The target is a response regulator from an unclassified Cyanobium, possibly a single domain of the protein.

Target sequence: MSGHQKHLSVAVVDDDPRIRELLALELADLGSTATVYASAEELLVDPQCPGFDLLLLDLVLPGIDGFKALQRLRAKGHQGQIVIISANWNLGRSQQLIAAGANDYIVKTSLLEQLPELLANLLPGLKPCPGQERALQSA

Starting binder sequence: SAEKAREYKRAYKKYFKDYYSWVMNLSEAEEKGESLSAVVDQLEDLADEMREYVKENEDADDPYMKLSRALSEKVERDLPEVKRKAARQNQ

Co-folded model of the target and the binder:
């Protein structure tokens, strides 16, 4: 781990243990630390909650769903980025979530492809691969 | 080996995308009231492919391969459920 990159704290909330494990592995590869929660209730009562840089919040959850969790987090003054994850794309739902204070809405089919850029755009300390920048500069 | 580990990772990411593409297709077909026959066929194909992949790699000790096995089991559980949905649609 390079001493020049910030260590990013990410919460992952999804009732599917396969999603939690996958995202923990992918985030670690990208230089960030994932804390995983099986429910929104577990996240909301955790004293660590205000300290997360990014919350990846599944929309469909048992109990408190992702929309209600988003509302409660913003009502409590949570300052971090909140990205909603969903199995399905729906423009109207995405607009509702953004209006409620979500920073983005990502479908699961695109999640792994979008995750590196999401981190890079929200957290400037995450650097792109050196070869990629050289290729973009050649003309 | 490092090459084999990268192969397990690529395979799981492909199956993850295939599965959630299926979830999205199922939801769309149900919302539009369309036949579920293609959605059933899609999951059957995924189940067959993953079953063979898991069999070919039954000895692997790798976190992505463990995820592929878990997803294959999920697909096997989902298949009879979507078949029942399709059957009720024809009643």

Nothing here is measured in the lab: the structures are predicted, and each effect is judged from the model's rating of the interface.

## Variant 1: K9H

K9H, in the binder's first helix, ranks about level with the starting design. The lysine forms a salt bridge with target D29, whereas the histidine hydrogen-bonds to target E26. Elsewhere, binder M24 gains packing against target T109, and binder K13 loses its salt bridge to E26. These gains and losses may roughly cancel, and the parent sequence keeps K9.

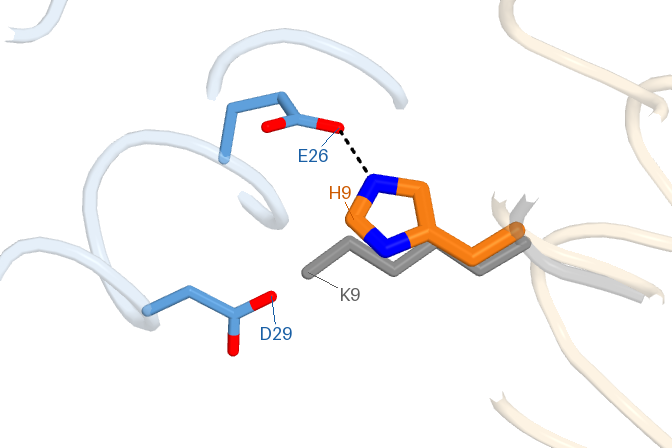
K9H with target E26 and D29, showing the old side chain in gray, the new one in orange and the target's residues in blue. The close-ups each come from a single predicted structure, whose polar contacts are dashed; the discussion ignores those that don't recur across predictions.

## Variant 2: K9Y

With K9Y, the binder is far less likely to bind, by the model. The complex cannot be placed with confidence, so there are no new contacts to interpret. Tyrosine cannot reproduce the salt bridge to target D29, but histidine also gives it up and is tolerated, so the larger ring may be a poor fit here. The swap is dropped.

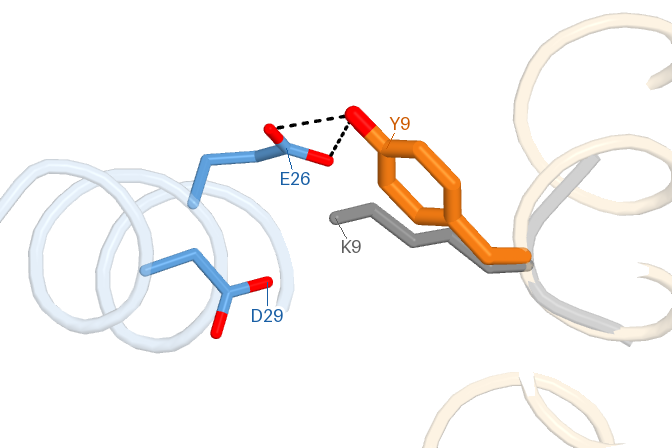
K9Y beside target E26 and D29.

## Variant 3: K9R

The calculation favors K9R. Where lysine pairs with target D29 alone, arginine forms salt bridges with both E26 and D29, probably because its broad guanidinium group can span two carboxylates. Binder M24 again packs against target T109, but it also does so with K9H, which brings no gain, so the double bridge is the likelier cause. R9 enters the parent sequence.

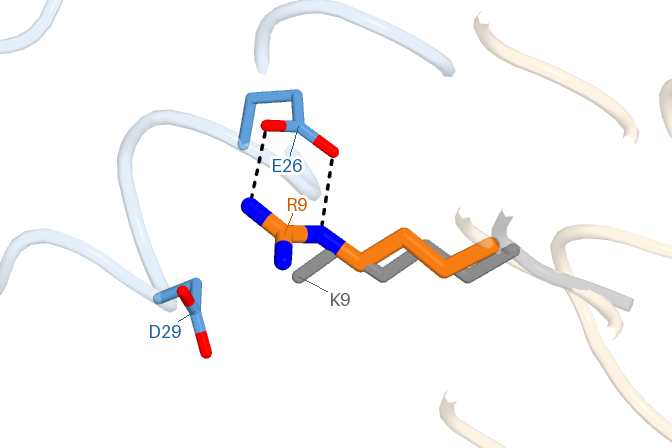
K9R with target E26 and D29.

## Variant 4: L71W

L71W, in the binder's third helix, leaves the ranking essentially unchanged. The leucine only grazes target R18, while the tryptophan packs against R18 and I19. There appears to be room for a large ring, but the added contact earns no clear benefit, and L71 stays.

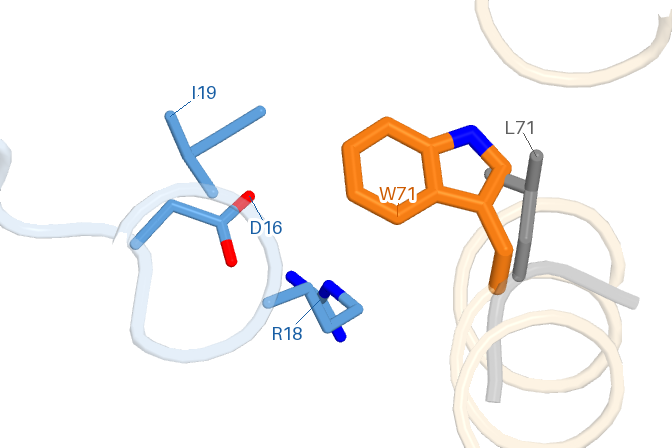
L71W among target D16, R18 and I19.

## Variant 5: K17R

By the score, K17R is on a par with the parent sequence. The lysine, in the binder's first helix, makes a salt bridge with target E113; the arginine merely brushes E113 and T109. This particular bridge may contribute little, or a positive charge nearby may be enough. K17 is retained.

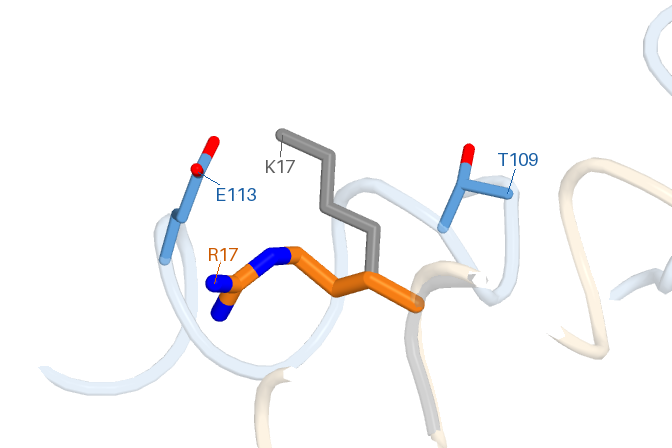
K17R near target T109 and E113.

## Variant 6: L67W

L67W ranks far worse than the parent sequence. The leucine, in the binder's third helix, packs against target R18, E21 and L22, and with tryptophan the model finds no reliable arrangement of the two proteins. A plausible reading is that this spot suits the size and shape of leucine and cannot take a rigid double ring. The swap is discarded.

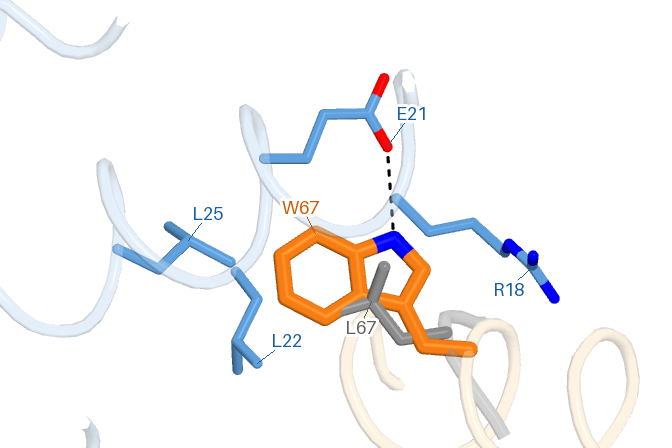
L67W with target R18, E21, L22 and L25.

## Variant 7: K13R

The modelled interaction gets stronger with K13R. Both lysine and arginine, at this position in the binder's first helix, form a salt bridge with target E26 and pack against target L112, so the contacts do not explain the gain. Arginine may offer better hydrogen-bond geometry to the carboxylate while keeping a nonpolar stem against the leucine. R13 joins R9 in the parent sequence.

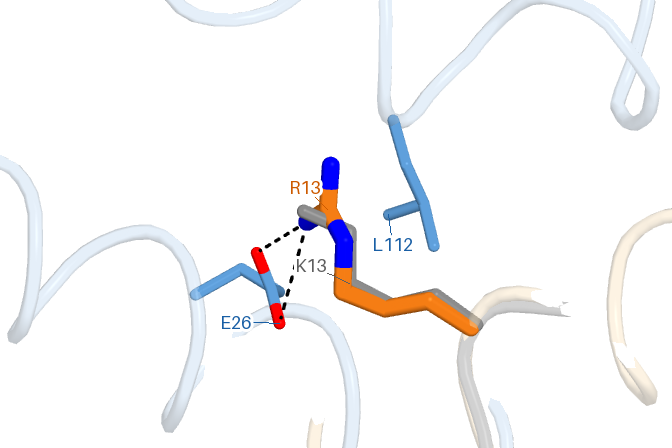
K13R with target E26 and L112.

## Variant 8: K66R

K66R is neither favored nor disfavored by the calculation. The lysine, in the binder's third helix, has no lasting contact with the target, and the arginine reaches target E21 to form a salt bridge. An exposed ion pair competes with water, which could be why it adds so little. The parent sequence keeps K66.

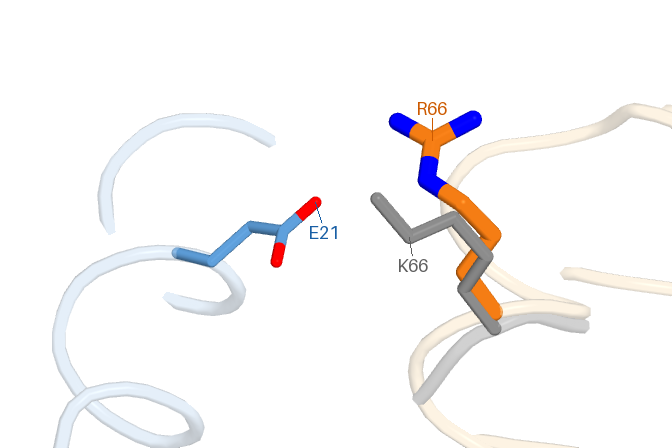
K66R and target E21.

## Variant 9: Y12E

Y12E, in the binder's first helix, is superior to the parent sequence by the score. The tyrosine packs against target L22, which the glutamate hardly reaches, and binder Y64 now packs against L22 instead. Removing one ring may let the other settle onto this leucine. The negative charge might also help by offsetting the binder's nearby R9 and R13. E12 is carried forward.

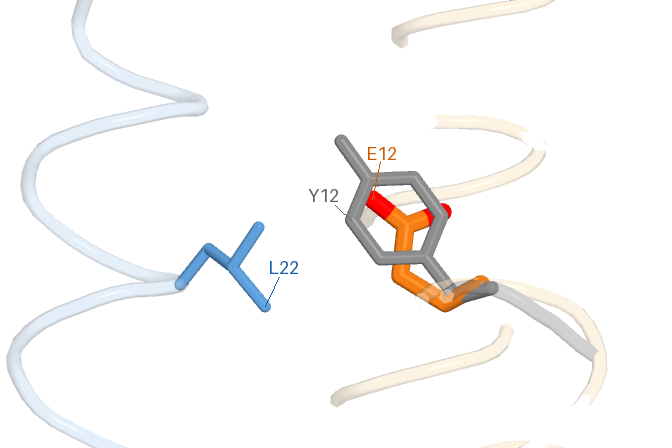
Y12E next to target L22.

## Variant 10: L71K

The model rates L71K as less likely to bind. The binder shifts to a different pose, and the leucine's marginal contact with target R18 gives way to an equally marginal one between the lysine and target L22. Since the uncharged tryptophan is tolerated here, repulsion between the new lysine and R18 is a reasonable inference. L71 remains.

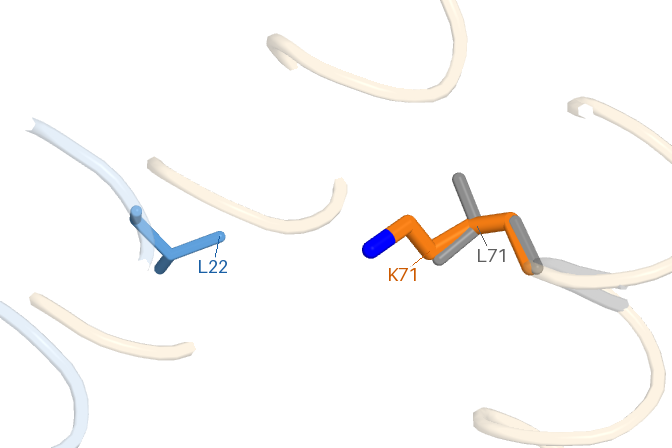
L71K near target L22, with the old binder laid onto the new pose.

## Variant 11: R9Y

R9Y makes the modelled interaction much weaker. The arginine's salt bridges to target E26 and D29 disappear, the tyrosine holds no consistent contact, and the binder sits differently on the target. This agrees with K9Y: the acidic pair seems to prefer a positive partner, to accept a small polar ring and to have no use for tyrosine. R9 is kept.

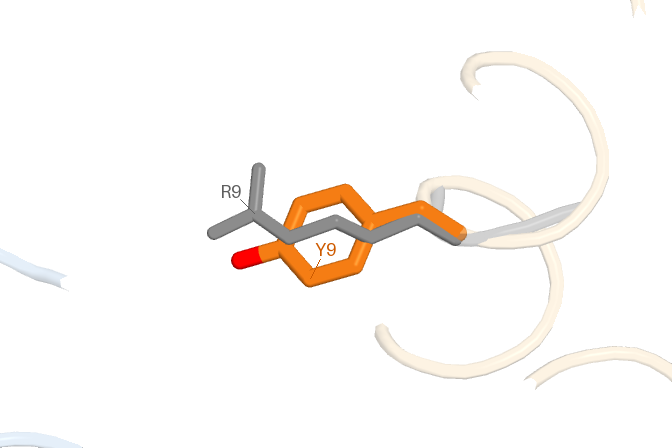
R9Y, with the old binder laid onto the new pose and no target residue close enough to be drawn.

## Variant 12: A70D

A70D, in the binder's third helix, makes no appreciable difference to the ranking. Alanine and aspartate both pack against target R18. Although the charges are now complementary, no salt bridge appears, perhaps because the short aspartate is poorly placed to meet the tip of the arginine. The parent sequence retains A70.

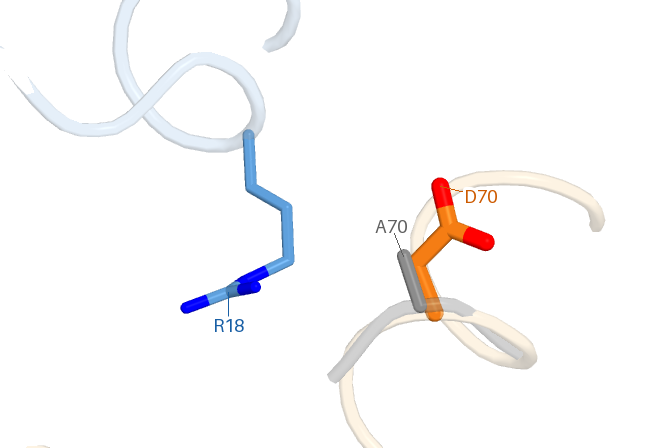
A70D against target R18.

## Variant 13: E12K

E12K is strongly disfavored by the calculation. The lysine packs against target L22, which the glutamate only skims. Binder Y64 gains a hydrogen bond to target D29, while binder L67 loses its packing against target R18. Both tyrosine and lysine lean on L22 and both rank below glutamate, so occupying this space may disturb the seating of the third helix. Lysine also adds a positive charge between R9 and R13 on the binder, which could compound the cost. E12 stays.

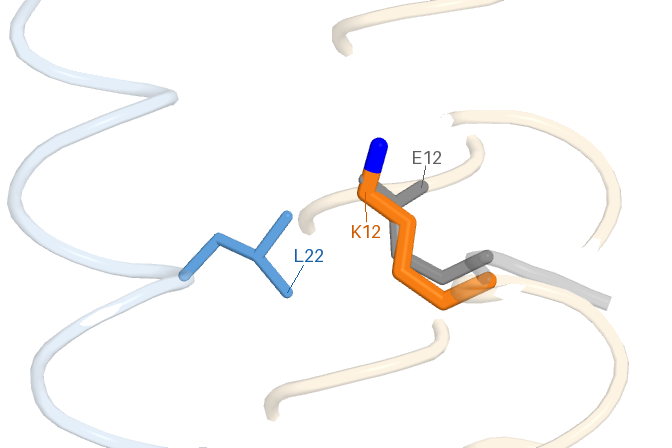
E12K next to target L22.

## Variant 14: V23Q

With V23Q, the binder is about as likely to bind as before, by the model. The valine, in the binder's first helix, lightly touches target loop residues A87 and N88, and the glutamine lightly touches only N88. The position seems too peripheral for the change from nonpolar to polar to matter, and the swap is not adopted.

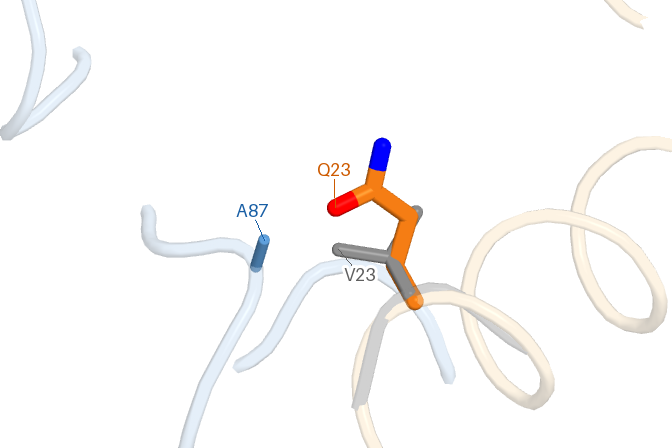
V23Q near target A87.

## Variant 15: P63N

P63N is far inferior by the score. The proline, in the binder's third helix, packs against target L25, whereas the asparagine makes no stable contact. Neighboring binder Y64 loses its packing against target L22 and L25 and its hydrogen bond to target E26; a new salt bridge from binder K66 to target E21 does not make up for this. The rigid, nonpolar proline probably both covers L25 and holds Y64 in position. P63 is retained.

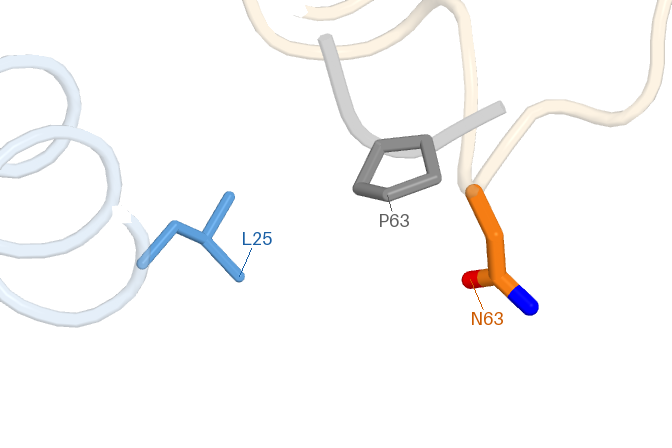
P63N beside target L25.

## Variant 16: E31D

The modelled interaction holds steady with E31D. Neither side chain, in the binder's first helix, maintains contact with the target. Shortening an acidic residue outside the interface would be expected to have little effect, and the parent sequence keeps E31.

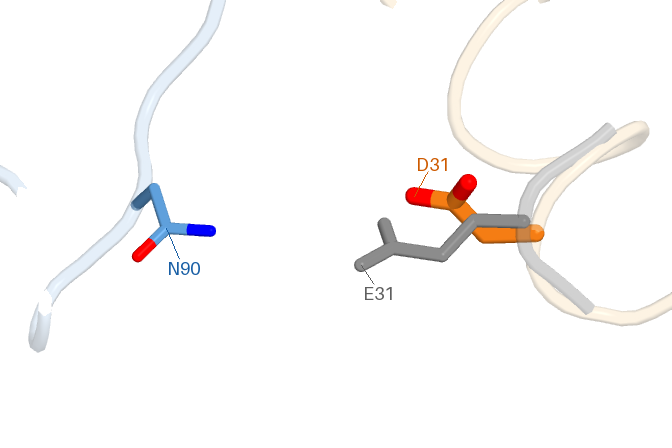
E31D with target N90.

## Variant 17: L67H

The ranking falls sharply with L67H. The histidine still packs against target E21 and L22 but, unlike the leucine, not against R18. Binder R13 also loses its packing against target E26, and binder Y64 its hydrogen bond to that residue. Together with L67W, this suggests that the site needs a compact aliphatic side chain and that a flat ring unsettles the surrounding interface. L67 stays.

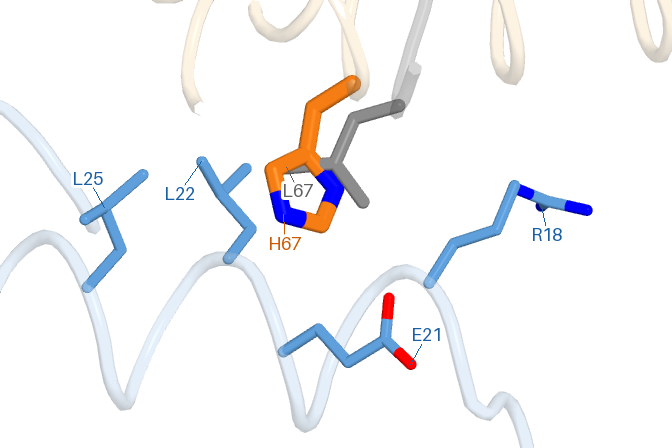
L67H with target R18, E21, L22 and L25.

## What the target wants from a binder

The best design is K9R+Y12E+K13R, which ranks far better than the start and has a confidently predicted interface.

Final binder sequence: SAEKAREYRRAERKYFKDYYSWVMNLSEAEEKGESLSAVVDQLEDLADEMREYVKENEDADDPYMKLSRALSEKVERDLPEVKRKAARQNQ

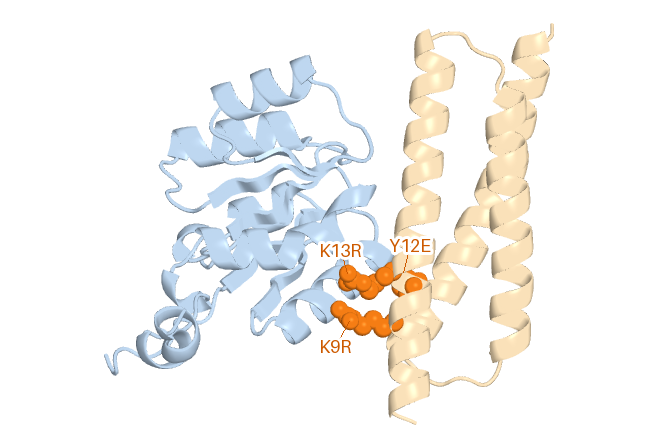
The whole final complex, with the target in pale blue, the binder in pale orange and the side chains that differ from the start as orange spheres.

The predictions favor arginine at binder positions 9 and 13, facing the target's acidic residues: R9 bridges E26 and D29, and R13 pairs with E26 while resting on L112. They also favor nonpolar cover for target L22 and L25, supplied by proline at binder position 63 and leucine at 67, together with Y64, which also hydrogen-bonds to target E26. At binder position 12, glutamate is preferred, apparently because it leaves L22 to Y64.

The binder's first helix provides further packing in the model. F16 lies against target I19, L22, K108 and L112, Y20 against I19, A87 and K108, and M24 against V107 and T109. These three binder residues and Y64 are never swapped, so their importance is inferred from contacts alone.

The calculation disfavors tyrosine at binder position 9, lysine at 12 or 71, asparagine at 63, and tryptophan or histidine at 67. It is largely indifferent to the swaps tried at 17, 23, 31, 66 and 70, and to tryptophan at 71, even where they add a salt bridge or extra packing. Overall, the predictions favor arginines at the acidic patch and a closely fitted nonpolar surface beside it over simply adding more contacts.